Fitting a nanobody to a HipA N-terminal domain protein

The site on this target, a HipA N-terminal domain-containing protein from Actinomycetes, posed a mixed chemical problem. Its helices and loops placed oily side chains beside charged and polar ones, so a binder had to cover the former without stripping the latter of water and leaving them unpaired.

Target sequence: MTRTLLVHLEGVLAGTLSMSSGGTLSFEYDEDYRSGPDPTPLSLSMPLATRRHKQRAVLPFVQGLLPDNVQALEAMARTFQVSARSPFALLEHIGHDVAGALQLVRPGEPSEDAAADRSSR

Starting nanobody: QVQLQESGGGLVQPGGSLRLSCAASGSFSSNAWMGWYRQAPGKQREPVAISIRSIILEYAEPVKGRFTISRDNAQNKVYLQMNSLKPEDTAVYYCWLFDPSTWSESWGQGTQVTVSS

Co-folded model of the target and the binder:
Amino acid sequence: MTRTLLVHLEGVLAGTLSMSSGGTLSFEYDEDYRSGPDPTPLSLSMPLATRRHKQRAVLPFVQGLLPDNVQALEAMARTFQVSARSPFALLEHIGHDVAGALQLVRPGEPSEDAAADRSSR
Amino acid sequence: QVQLQESGGGLVQPGGSLRLSCAASGSFSSNAWMGWYRQAPGKQREPVAISIRSIILEYAEPVKGRFTISRDNAQNKVYLQMNSLKPEDTAVYYCWLFDPSTWSESWGQGTQVTVSS
């Protein structure tokens, strides 16, 4: 079964990151995001002109969201009981704390922490 | 550096409840993750409940439905409400903090929880 994460940039849904049962990553930009005012690509290797991106472009983007510190990756893998060699599995748990203004959220999970911070100010 | 101080451990009968508390002080990100591990005699330390911000909560399977983690970000405290305690919950419980700004973890000294008739 394909697993998915919703990818938000500064609180706006930018697209969907997916992993196949075989571990192959893909990303699809949200169409309203692509066609909205002044959209920003999530990576230079994933231009907005292409709606769907496959493993070769997506993997470096995903790896860039994670620390390169092996001890940190192992602590997270131990804590969440997932493989340290699966960027997607790690992001399912740490997606709120990745680099930049990105938040990666499992479908159906509350993203209220980020939204509440903006609305409760 | 980070200091973590646990409290609330003790001896309780099966079916009883305890509430663990952990206060964090020192230098760490406001986005730090906090939670609880435990270590039973002769076993490896294992995660019990983790709070990633106030929204994302992760529980070990044996404690789901019985334990509830909660957090006071203003006071940098994390709590573990443990209900319906069983003898297999007997362990030293450790407060855990992970700072995503430095990708480093910190541990408390531990508090003993004993569930016995």

All structures and changes in binding were computed, and none was checked by experiment. Residues are numbered sequentially along each chain, not by an antibody scheme. Each round altered the nanobody's binding loops (CDR1, CDR2 or CDR3) in the best design so far, called the reference, and was judged against it.

1. Glu58Asp shortened a CDR2 residue that lay against target Phe80, hydrogen-bonded to His93 and formed a salt bridge with Arg106. The predicted call was a large loss of binding. No reliable pose emerged. Since the charge was preserved, the missing reach was the likely problem.

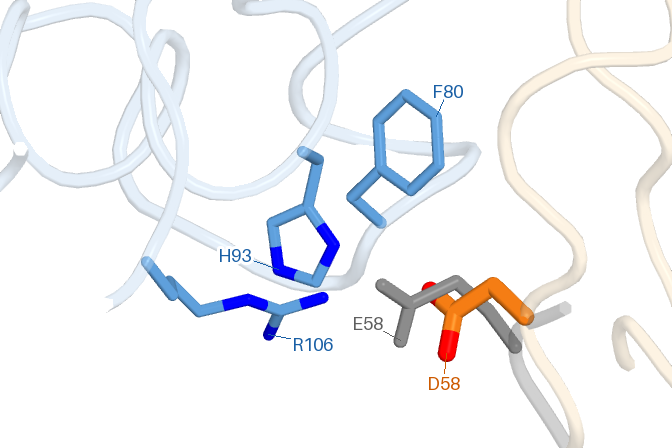
Glu58Asp, with the old side chain gray, the new one orange, and target Phe80, His93 and Arg106 blue. Dashes in these pictures mark polar contacts in a single prediction; the text goes by what most predictions agree on, which may be fewer bonds.

2. Glu58His offered a ring to the same target partners, Phe80, His93 and Arg106. Introducing it sharply decreased predicted affinity. The binder could not be placed with confidence, perhaps because a mostly neutral histidine reproduced neither the charge nor the geometry of glutamate.

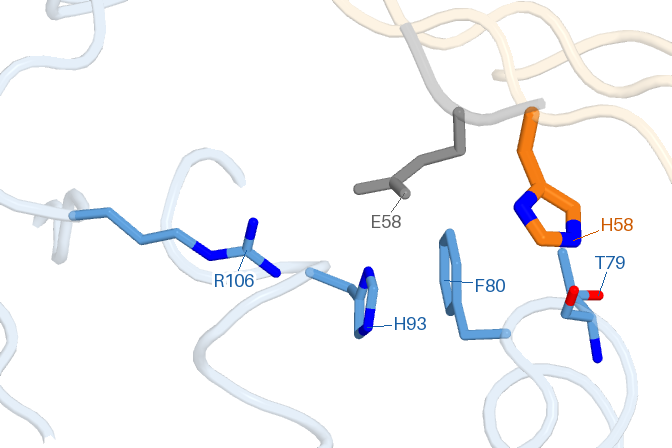
Glu58His beside target Thr79, Phe80, His93 and Arg106.

3. Pro100Leu replaced a CDR3 proline that rested on target Asp97. Modelled binding improved greatly, and the variant became the reference. Leucine kept that contact, while binder Phe98 gained one with target Ala72. Releasing proline's backbone constraint, or adding a longer nonpolar side chain, may have helped the loop settle.

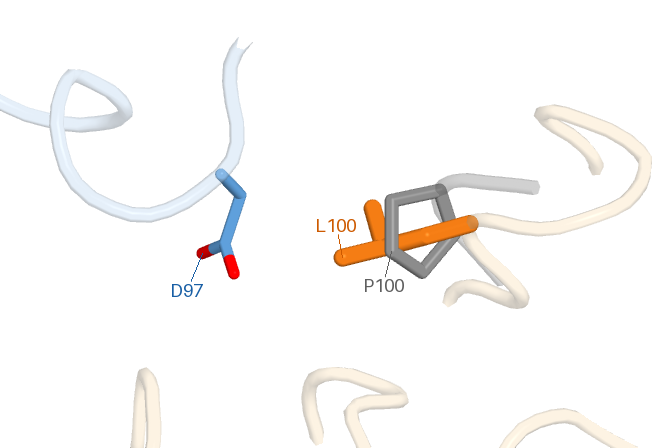
Pro100Leu next to target Asp97.

4. Arg53Gly + Ile55Gly + Glu58Gly removed three CDR2 side chains. Arg53 had paired with target Asp97 and hydrogen-bonded to the His96 backbone, Ile55 had grazed target Pro110 and Ala115, and Glu58 had held target Phe80, His93 and Arg106. The calculation suggested far poorer binding and gave no dependable structure. Lost salt bridges and a floppier loop were both plausible causes.

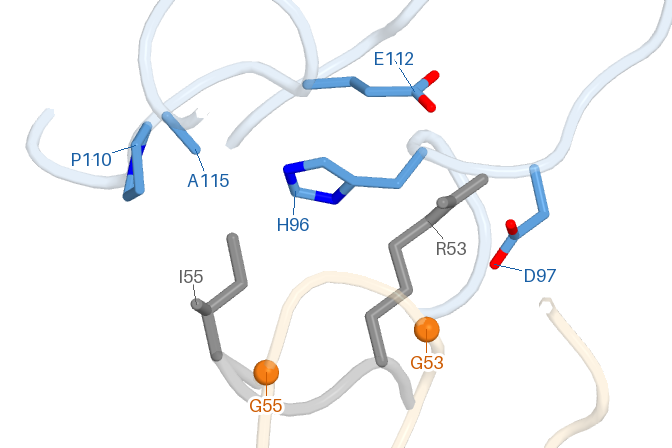
Arg53Gly and Ile55Gly laid onto the earlier pose, near target His96, Asp97, Pro110 and Ala115.

5. Ile52Tyr + Phe98Tyr + Leu100Trp enlarged residues that touched target Phe80 (from CDR2), Ala72 and Met76 (from CDR3), and Asp97, respectively. The prediction was much reduced binding. Crowding was possible, but without a trustworthy pose it could not be traced to any one change.

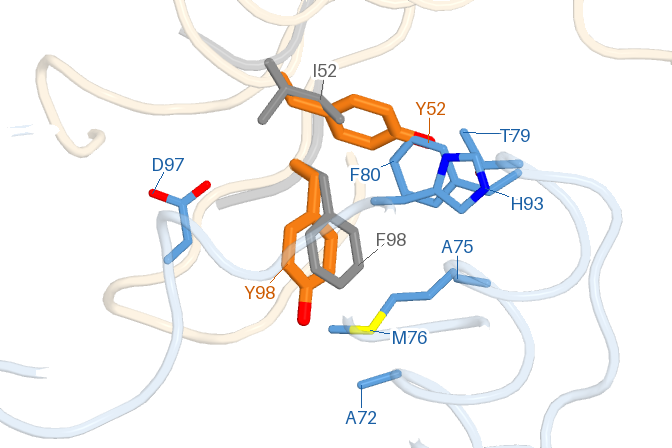
Phe98Tyr and Ile52Tyr laid onto the earlier pose, near target Ala72, Met76, Phe80 and His93.

6. Asn31Leu + Phe98Tyr + Leu100Gly altered a CDR1 residue that brushed target Asp97, along with the CDR3 contacts to target Ala72, Met76 and Asp97. Together they greatly lowered computed affinity and left the binding mode uncertain. Glycine removed the side chain gained in round 3, which may have contributed.

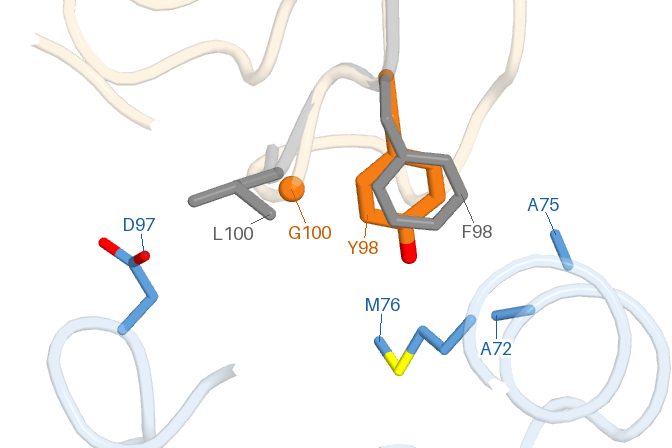
Phe98Tyr and Leu100Gly laid onto the earlier pose, near target Ala72, Met76 and Asp97.

7. Asn31Val + Ile52Thr + Ile56Val changed that light CDR1 contact with target Asp97 and two CDR2 isoleucines lying on target Phe80 and His96. Predicted binding was severely weakened, with no convincing complex. A smaller, more polar residue at 52 may have covered Phe80 poorly, though this was not tested alone.

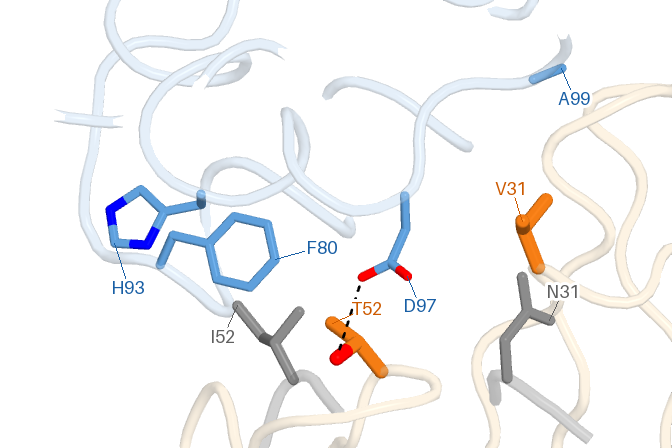
Ile52Thr and Asn31Val with target Phe80, His93, Asp97 and Ala99.

8. Arg53Gly + Ile56Thr + Glu58Lys replaced the salt-bridge partners of target Asp97 and Arg106, plus the isoleucine on target His96. Modelling suggested much poorer binding and did not settle on a pose. One likely factor was that lysine brought positive charge toward Arg106 just as Asp97 lost its partner.

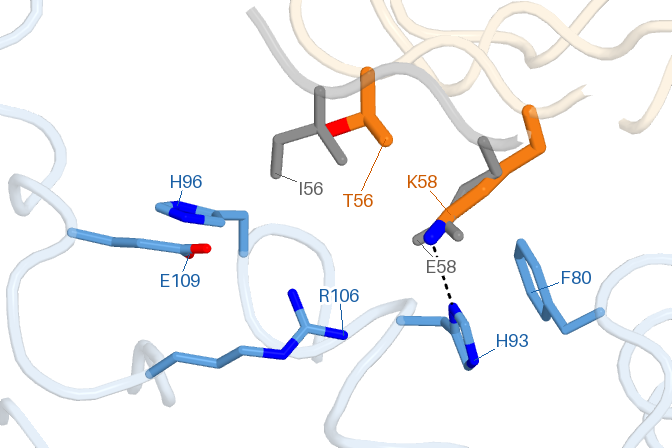
Glu58Lys and Ile56Thr with target Phe80, His93, His96 and Arg106.

9. Phe98Tyr, by itself, added a hydroxyl to the ring that sat against target Ala72 and Met76. The predicted call was reduced binding. Tyrosine hydrogen-bonded to the Ala72 backbone and touched target Ala75, but lost Met76. The new bond apparently did not repay the lost nonpolar contact and the cost of taking a hydroxyl out of water.

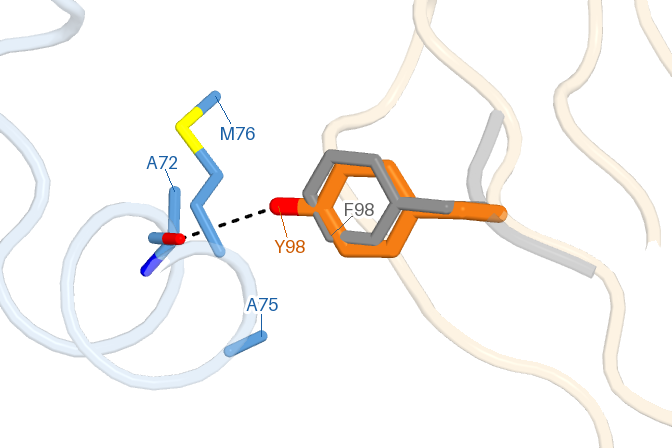
Phe98Tyr beside target Ala72, Ala75 and Met76.

10. Phe98Ile exchanged the same ring on target Ala72 and Met76 for a branched chain. Expected affinity fell steeply, and no pose was credible. Hydrophobicity alone seemed insufficient, suggesting that this helix face needed a ring's reach or flatness.

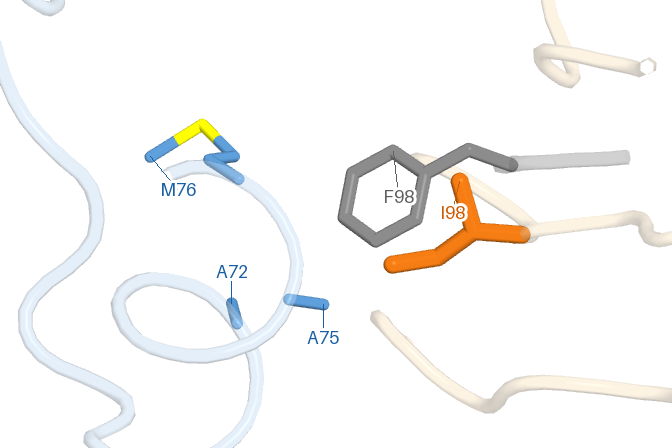
Phe98Ile beside target Ala72, Ala75 and Met76.

11. Arg53Ala truncated the arginine that engaged target His96 and Asp97. With this change, modelled binding was greatly weakened. Although the geometry was unresolved, the single change isolated Arg53, whose length and positive charge probably suited the aspartate-bearing target loop.

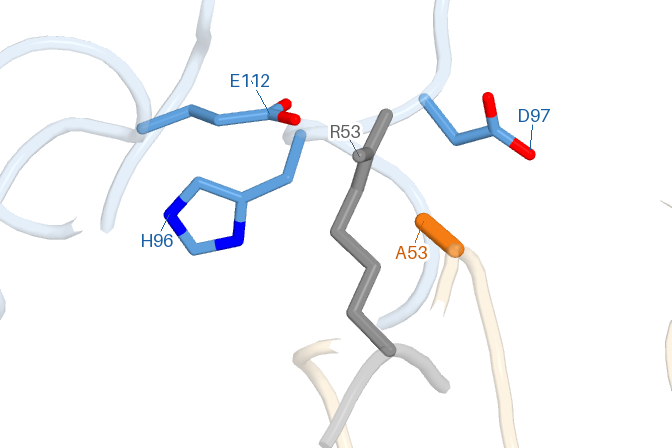
Arg53Ala near target His96, Asp97 and Glu112.

12. Ile55Ser replaced a CDR2 residue that only skimmed target Pro110 and Ala115. The calculation suggested better binding, and the change joined the reference. Serine lightly touched target Asp113, and binder Glu58 gained packing against target His93. A small polar group plausibly suited this fringe better than a poorly buried oily one.

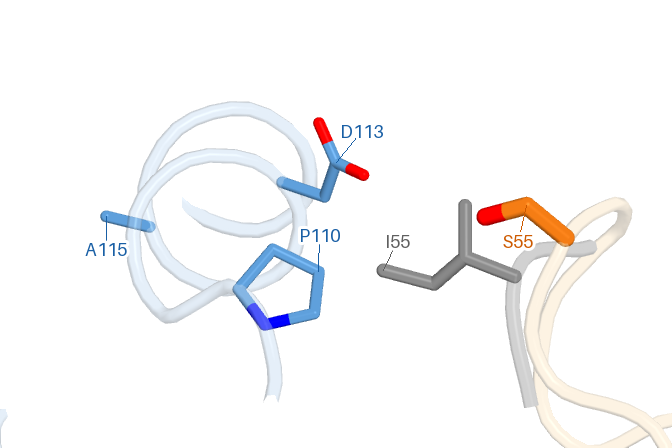
Ile55Ser near target Pro110, Asp113 and Ala115.

13. Arg53Gly + Ile56Ser + Glu58Tyr altered the CDR2 contacts with target Asp97, His96, Phe80 and His93. The prediction was a large drop in binding. In a shifted pose, Gly53 and Ser56 scarcely reached the target, and Tyr58 lay on Phe80 and His93 without the hydrogen bond. Binder Trp33 also lost its hydrogen bond to Asp97, and binder Ile50 left Phe80. Ring packing apparently could not replace the polar anchors.

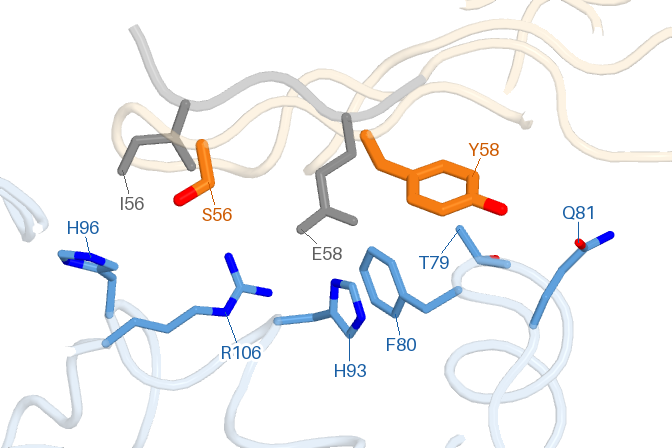
Glu58Tyr and Ile56Ser with target Phe80, His93, His96 and Arg106.

14. Trp33Met + Ile56Ser + Phe98Tyr spanned all three loops. Trp33 had covered target Met76, Phe80, Ile94 and Asp97, hydrogen-bonding to the last; Ile56 had touched target His96; and Phe98 had met target Ala72 and Met76. The combination increased predicted affinity and became the reference. Met33 kept Phe80 and Ile94, Ser56 made no lasting contact, and Tyr98 bonded to the Ala72 backbone while touching both target Ala75 and Met76. Binder Trp103 gained target Leu66 and Ile94, binder Ile52 gained target His93, and binder Pro47 lost target Gln81. A slimmer residue at 33 may have let CDR3 seat more closely, accommodating the tyrosine disfavored in round 9, but no single change could be credited.

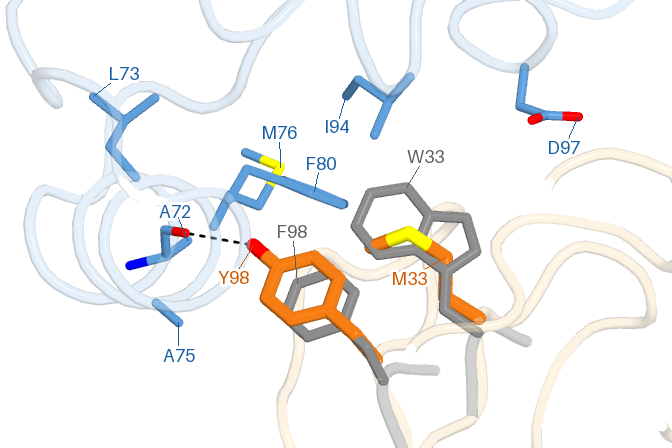
Trp33Met and Phe98Tyr with target Ala72, Ala75, Met76, Phe80, Ile94 and Asp97.

15. Met33Asp + Arg53Tyr + Trp103Phe replaced the methionine on target Phe80 and Ile94, the arginine on target His96 and Asp97, and the CDR3 tryptophan spanning target Leu66, Pro67, Met76 and Ile94. Computed binding was much weakened, leaving no firm pose. A charge on the oily patch, a missing salt bridge and a smaller ring could each have contributed.

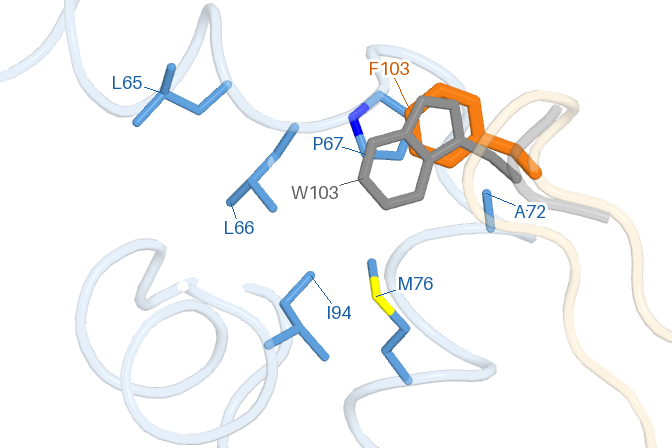
Trp103Phe laid onto the earlier pose, near target Leu66, Pro67, Met76 and Ile94.

16. Leu100Pro restored the original residue where leucine now touched target Ile94 and Asp97. Modelling suggested far poorer binding, without a reliable structure. This mirrored round 3 and again implied that proline was too rigid or too compact here.

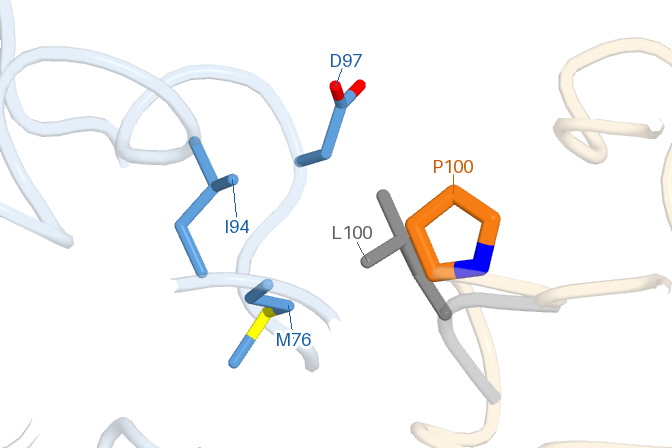
Leu100Pro near target Met76, Ile94 and Asp97.

The best design overall came from round 14 and carried Trp33Met + Ile55Ser + Ile56Ser + Phe98Tyr + Pro100Leu. It was predicted to bind far better than the starting nanobody, with a confidently modelled interface.

Final sequence: QVQLQESGGGLVQPGGSLRLSCAASGSFSSNAMMGWYRQAPGKQREPVAISIRSSSLEYAEPVKGRFTISRDNAQNKVYLQMNSLKPEDTAVYYCWLYDLSTWSESWGQGTQVTVSS

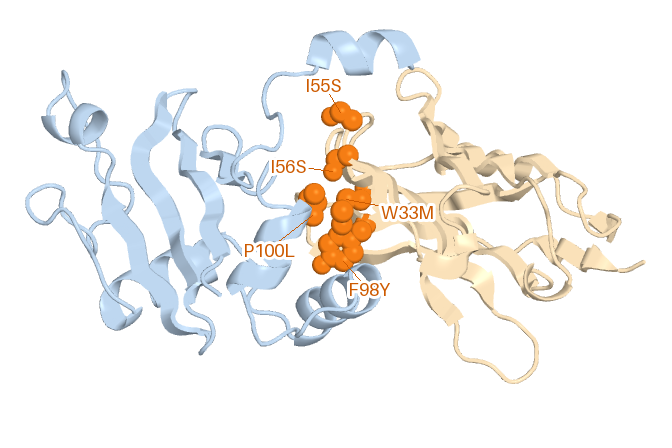
The final complex, with the target pale blue, the binder pale orange and side chains differing from the start as orange spheres.

The predictions favored a nonpolar center flanked by charged anchors. Binder Met33, Ile50, Ile52, Leu100 and Trp103 covered the patch around target Met76, Phe80 and Ile94. Binder position 98 called for an aromatic ring, with tyrosine favored only alongside Met33 and Ser56. Position 53 suited a long positive side chain facing target Asp97, and position 58 suited glutamate reaching target His93; its early salt bridge to Arg106 was absent from the final model. Binder Tyr37, Pro47, Trp96 and Glu105 gripped the helix at target Arg78 and Thr79, though they were never varied. At the binder's edge, serine was preferred at 55 and tolerated at 56.

The predictions argued against proline at 100, isoleucine at 98, truncating Arg53 or replacing Glu58. Less certainly, because the changes came in groups, they also disfavored putting charge on the oily patch or enlarging several central residues at once.